Researcher: The target is an Lrp/AsnC family transcriptional regulator from Mycetohabitans.

Its sequence is: MELAEAIRLSPAQTLRRHRRLEELGLIKRYEARLNAPQLGIGVVAFIHVTVERGHIHNMARFRELVAELAQIQECFSVTGDIDYVLKVVARDLKALSAFLLDTLQIPGVSKVRSSVCLDEIKCTSALPLEL

The starting minibinder, 76 residues long, is: SDELPKSVDWDIDFNASEAEQYASARKFLNALRAVYDLARRQGASERLIRNIANFIELQEEFIREQFPGVEAEEEQ

Here is the predicted structure of the unmutated complex.
């Protein structure tokens, strides 16, 4: 043993706390954080989607794409002049271009703006507990 | 002051004319070129500079493949 037990929780205490959080529903799931460049993911982009005003009730195909495509990592409905923001990953810019032009060109989607990321400053799934 | 932008934008209007879509694709390419020049001047990492250069090369290829008539006319 390291003297870690002298200044922190034992393994048994740590396991009990994790199980209690799971029982309370505060932990939804566990995920590994993977190394995207080593897996061949060279592009991350945030895509802003504008829906045609008359198509609001006919966005079922868009929701299906979001649910089906692992390439779409996140999707949020937002306030303002755009309707949705997607976080999308791709092998390279050619793959991103095909996604924008072939996959997102569906009824109801009039415009997209793809903000292609140059640098990742911070990326965390950790929630701040003092909000 | 001369900090690199964190992203570069490509605007696509699916209802726009071919000429407008070409202009948007060129605008994105020109923005990538500007960021490339800035990154080199600021001594950004070799990996970042190579990534931007690769984006430029792929966007140039895209424009040649998707807008061959328009690009040819501009070059003359």

Where does it sit?

Modeller: Its strand pairs with the target strand around Val112 to Val116, while its helices cover a hydrophobic patch including target Leu93 and Leu101. All structures and binding outcomes here are computed, not measured.

Researcher: Binder Phe62, in the second helix, rests against target Leu101. Does F62Y make a better binder?

Modeller: No, it's predicted to be far poorer, with no reliable placement. The added hydroxyl may be costly to bury against leucine.

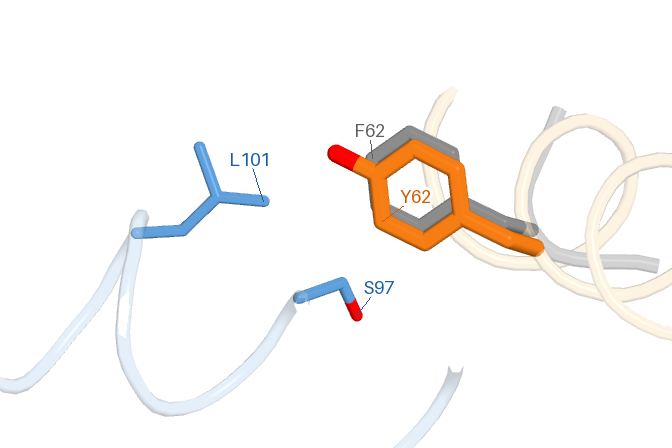
F62Y, with the old side chain gray, the new one orange, and target Ser97 and Leu101 blue. These views use one predicted model apiece and draw its polar contacts as dashes; a bond that most other predictions lack is treated as absent in the text.

Researcher: In the binder's loops, Pro5 grazes target Leu118, while Phe14 nestles among Leu101, Leu104 and Val109. Is binding better after P5F/F14M?

Modeller: It's predicted to be much worse, and the complex is uncertain. Methionine may fill the ring's space poorly, but neither change is isolated.

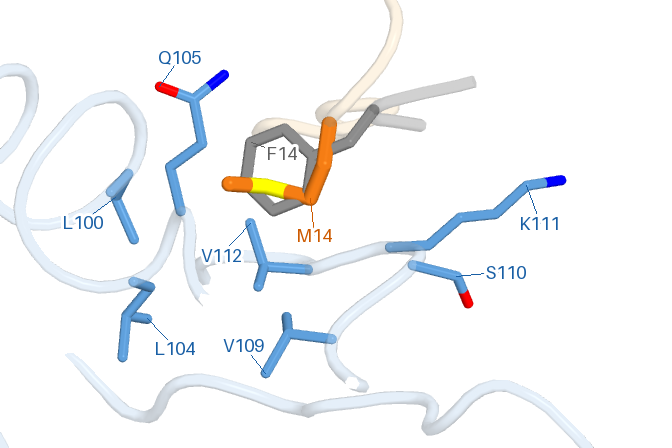
F14M beside target Leu104, Val109 and Val112.

Researcher: F14Y adds a hydroxyl to that same ring. Is this mutant stronger than the running best?

Modeller: No, it's modelled as equivalent. Tyrosine hydrogen-bonds to the backbone of target Leu100 but loses Leu101 and Leu104, possibly an even trade. Phenylalanine stays.

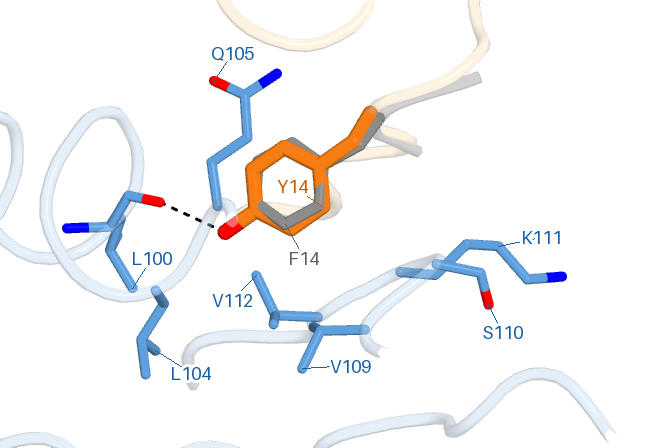
F14Y beside target Leu100, Gln105 and Val109.

Researcher: Binder Trp10, on the strand, touches target Ser97 and Leu100; the binder's helical Leu58 meets Asp92 and Leu93. Is W10I/L58G likely to reinforce the interaction?

Modeller: No, it's expected to undermine it severely. No dependable arrangement emerges. Both changes remove hydrophobic bulk, and glycine may also loosen the helix.

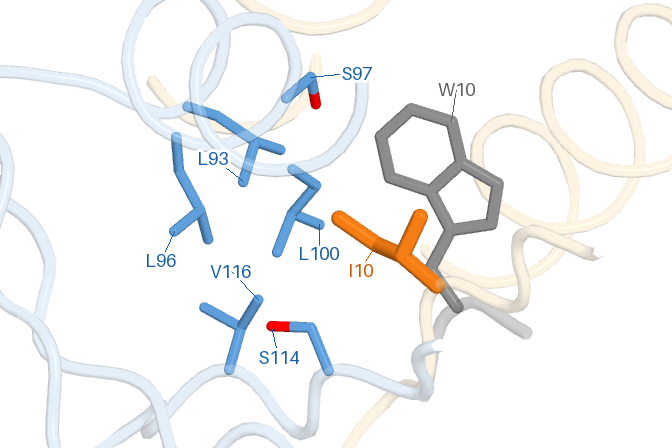
W10I beside target Ser97, Leu100 and Ser114.

Researcher: Evaluate K6R/E61Y. Binder loop residue Lys6 touches target Ile121 and pairs backbones with Leu118; the binder's helical Glu61 brushes Lys94.

Modeller: It's predicted to fall far below the running best. Without a trustworthy placement, the contacts can't explain why.

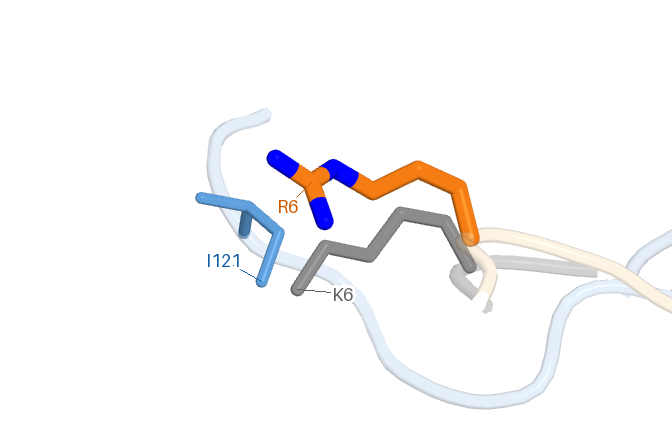
K6R beside target Ile121.

Researcher: What happens with K6E/S7T, changing that lysine and the binder strand's Ser7, which touches target Ser115?

Modeller: Predicted binding is roughly unchanged, so neither is kept. Glutamate preserves lysine's contacts, suggesting positive charge is dispensable there. Threonine additionally reaches target Val116 and Cys117.

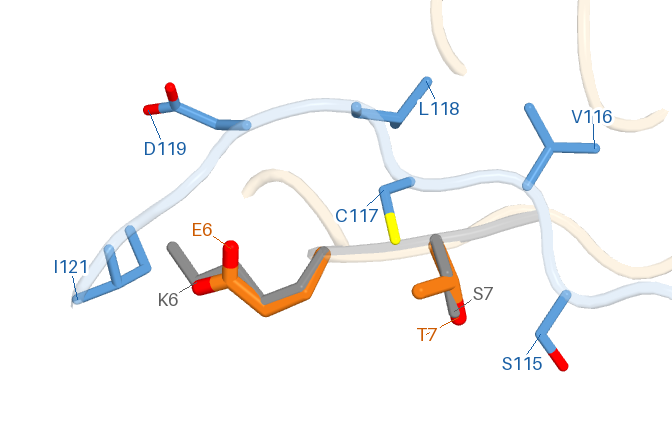
K6E/S7T beside target Ser115, Leu118 and Ile121.

Researcher: Binder strand residue Asp13 lies against target Lys111. Is the D13E version a better binder?

Modeller: No, far poorer in the prediction. The longer side chain still meets Lys111. Elsewhere, salt bridges form to target Asp119 and Lys94, while packing against Ser110 and Asp92 is lost. These shifts don't clearly explain the drop.

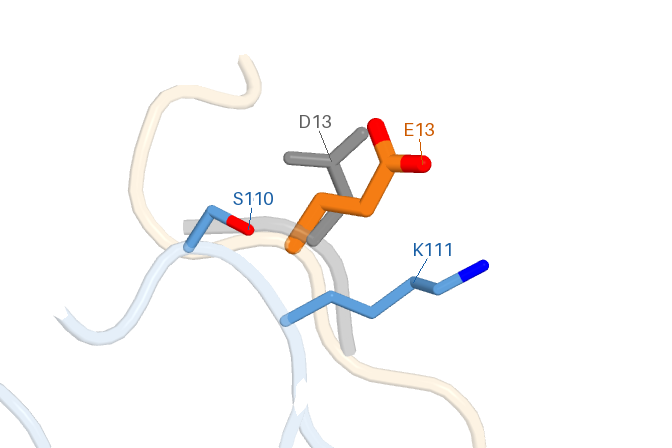
D13E beside target Ser110 and Lys111.

Researcher: Binder strand residue Asp9 touches target Arg113 and hydrogen-bonds to Ser115; binder Phe14 occupies its hydrophobic pocket. Is binding better after D9N/F14W?

Modeller: No, it's computed to be much worse, with no settled binding mode. Losing a negative charge beside arginine could hurt, as could crowding the pocket with tryptophan.

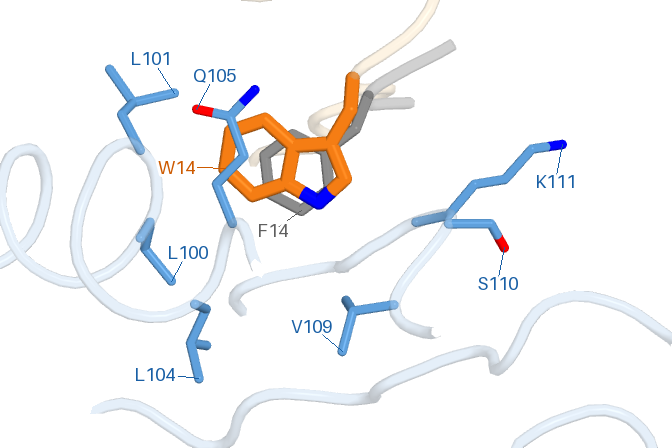
F14W beside target Leu101, Leu104 and Val109.

Researcher: Binder Phe14 also shares a backbone hydrogen bond with target Ser110. Is the F14P mutant stronger?

Modeller: No, it's predicted to be far weaker, and its position is unclear. Proline lacks both the aromatic ring and the backbone NH, so packing and pairing may both suffer.

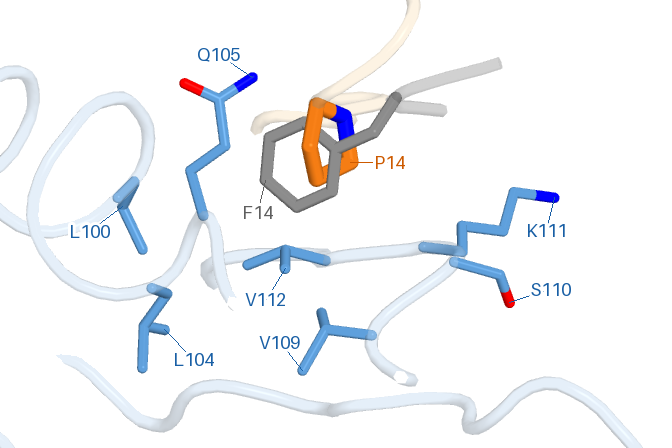
F14P beside target Val109, Ser110 and Val112.

Researcher: The binder strand's Asp11 forms a salt bridge with target Arg113, and the binder's helical Gln59 skims Leu93. Would D11E/Q59K reinforce the interaction?

Modeller: It's expected to weaken it greatly. No convincing complex forms. A longer acid might misalign the bridge, or lysine might be unwelcome near leucine.

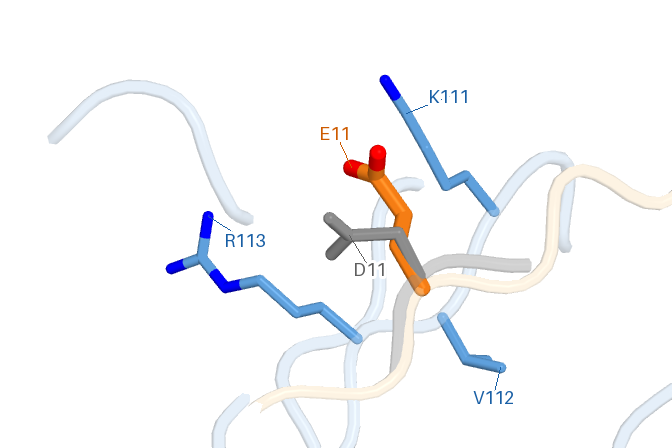
D11E beside target Lys111, Val112 and Arg113.

Researcher: Evaluate I52Y. Ile52, in the binder's second helix, only just reaches target Leu118.

Modeller: It underperforms badly in the prediction. Tyrosine settles against Leu118, but binder Lys6 and Ser7 lose their contacts, including a backbone hydrogen bond. The ring may push that end of the strand away.

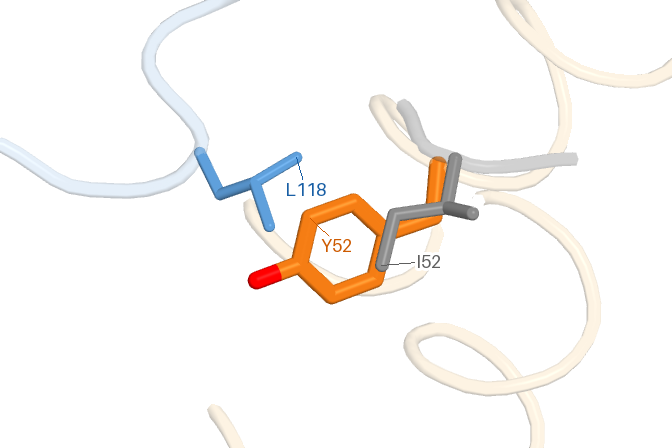
I52Y beside target Leu118.

Researcher: Gln66, in the same binder helix, has no lasting target contact. What happens with Q66R?

Modeller: Predicted binding improves, making this the running best. Arginine's long, positive side chain forms a salt bridge with target Asp102, the likely cause. Binder Gln59 also gains a hydrogen bond to target Ser97, although binder Lys6 loses its contacts.

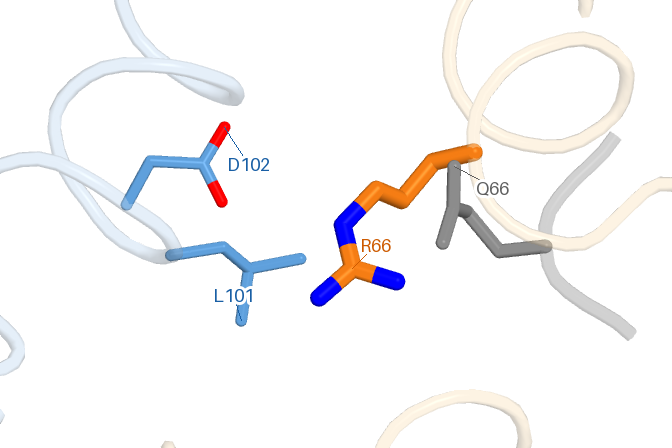
Q66R beside target Leu101 and Asp102.

Researcher: Gln42, in the binder's first helix, also lacks a steady partner. Does adding Q42E make a better binder?

Modeller: No, they're predicted to be on par. Glutamate doesn't engage the target either, which probably explains it. The change isn't kept.

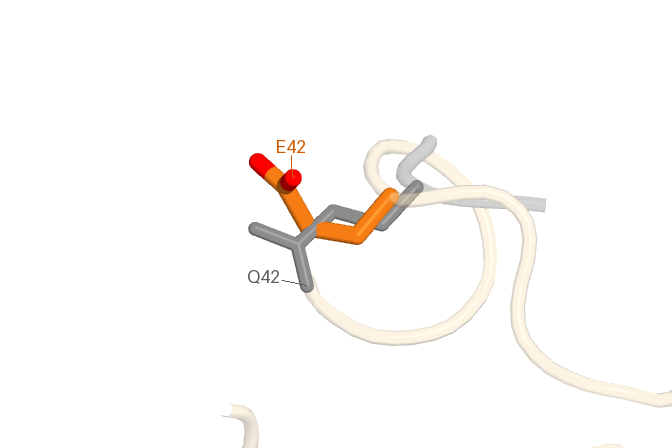
Q42E, with no target residue near enough to draw.

Researcher: Binder Phe62 now touches target Ser97, Ala98 and Leu101. With Arg66 present, is binding better after F62Y?

Modeller: No, it's again predicted to be much worse, without a credible placement. This patch seems to tolerate the hydroxyl poorly in either background.

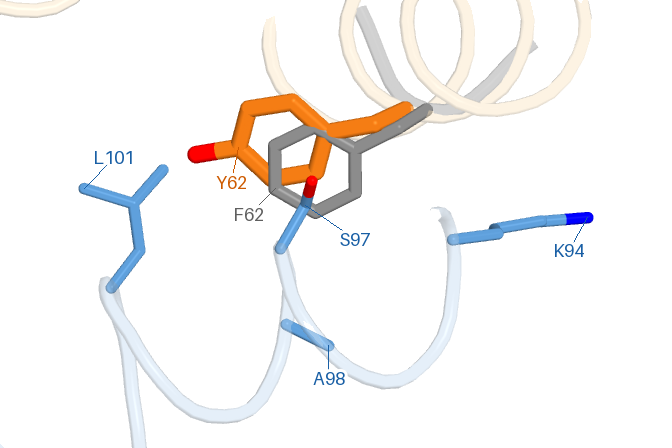
F62Y laid onto the earlier design's pose, beside target Ser97, Ala98 and Leu101.

Researcher: F55L/F62M replaces that ring and the binder's helical Phe55, which covers target Val43, Leu93, Val116 and Leu118. Is this mutant stronger?

Modeller: No, far weaker as modelled. Leucine retains only target Leu93, and methionine merely grazes Ser97 and Leu101. Together they probably leave the hydrophobic surface poorly covered.

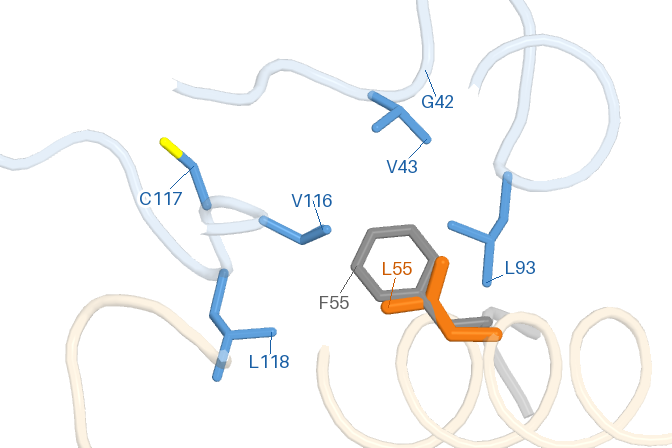
F55L beside target Val43, Leu93, Val116 and Leu118.

Researcher: D11G/F62M replaces binder Phe62 and the aspartate that pairs with target Arg113. Is the interaction likely to be reinforced?

Modeller: No, it's expected to be undermined. Glycine loses the salt bridge, and methionine keeps only target Leu101. Either loss could contribute.

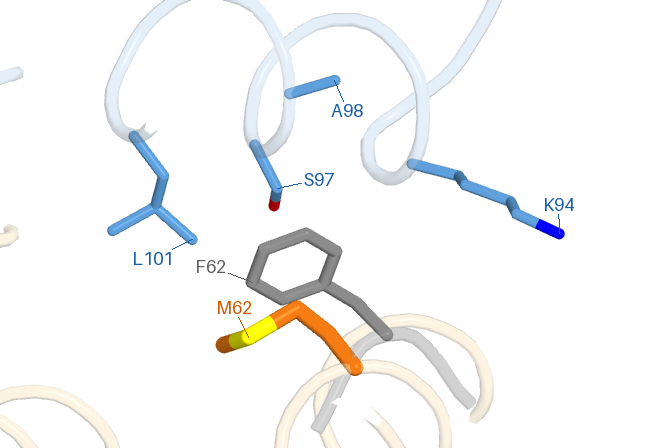
F62M beside target Ser97, Ala98 and Leu101.

Researcher: Evaluate W10I/F14K. Binder Trp10 now meets target Ser97, Leu100 and Leu101, and binder Phe14 still fills its pocket.

Modeller: It's predicted to trail the running best by far, with no clear docking position. Shrinking one aromatic residue and putting charge into the other's hydrophobic pocket are both plausible causes.

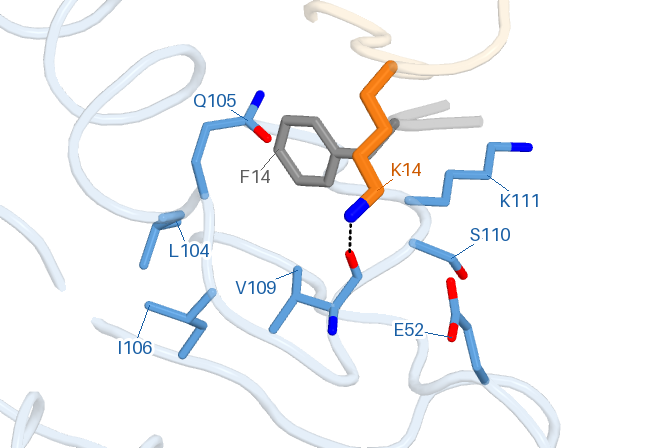
F14K beside target Glu52, Leu104 and Val109.

Researcher: What happens with F14Y/N51H? It changes that pocket residue and Asn51, in the binder's second helix, which has no persistent target contact.

Modeller: Predicted binding improves, and both changes join the running best. Tyrosine hydrogen-bonds to the backbone of target Leu100, this time retaining Leu101 and Leu104. Histidine lightly touches target Gly42, Cys117 and Leu118, and binder Lys6 regains its backbone bond. F14Y alone makes little difference in the starting design, so the gain may depend on His51 or Arg66; neither new change earns sole credit.

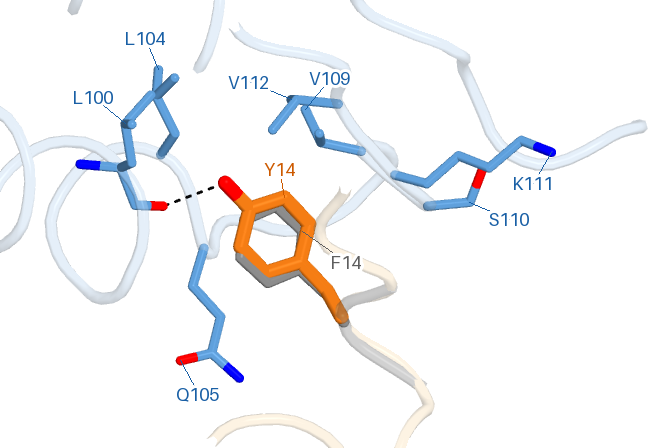
F14Y beside target Leu100, Leu104 and Val109.

Researcher: Binder Ser7 still rests on target Ser115. Is the S7A version a better binder?

Modeller: No, it's predicted to be on par, and serine stays. Alanine keeps that contact, suggesting the hydroxyl matters little, though binder Asp9 stops packing against Ser115.

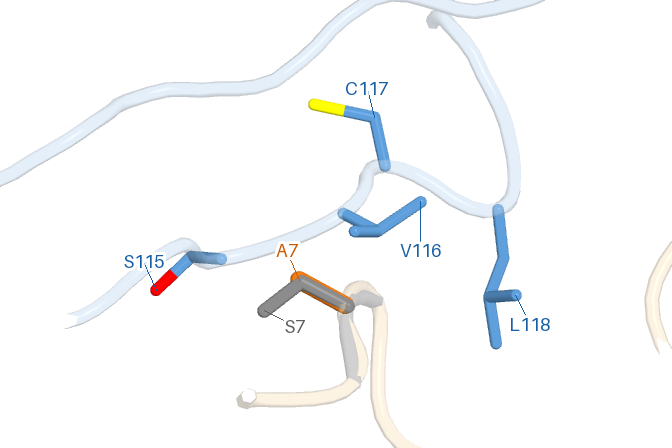
S7A beside target Ser115, Val116 and Cys117.

Researcher: Which design is best overall?

Modeller: The one carrying F14Y/N51H/Q66R, predicted to bind far better than the start, with a confidently modelled interface.

Its sequence is: SDELPKSVDWDIDYNASEAEQYASARKFLNALRAVYDLARRQGASERLIRHIANFIELQEEFIRERFPGVEAEEEQ

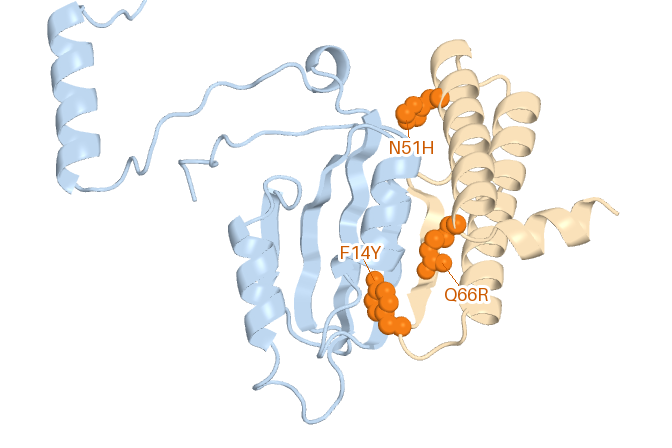
The final complex, with the target pale blue, the binder pale orange, and the F14Y/N51H/Q66R side chains as orange spheres.

Researcher: What does this target want from a binder?

Modeller: The predictions favor backbone pairing along the target's strand through binder positions 6, 8, 10, 12 and 14. Hydrophobic Val8, Trp10 and Ile12 supply packing, with phenylalanine or tyrosine at 14. Aspartate suits binder positions 11 and 13, facing target Arg113 and Lys111.

On the binder's second helix, they favor Phe55 and Phe62 over the hydrophobic patch, bordered by complementary charges: Arg66 for target Asp102 and, in the final model, Arg47 for target Asp119 and Glu61 and Glu65 for target Lys94.

They disfavor tyrosine at binder positions 52 and 62, proline at 14 and glutamate at 13. Trading the rings at 10, 55 or 62 for nonaromatic side chains also looks unfavorable, although that evidence comes only from paired changes.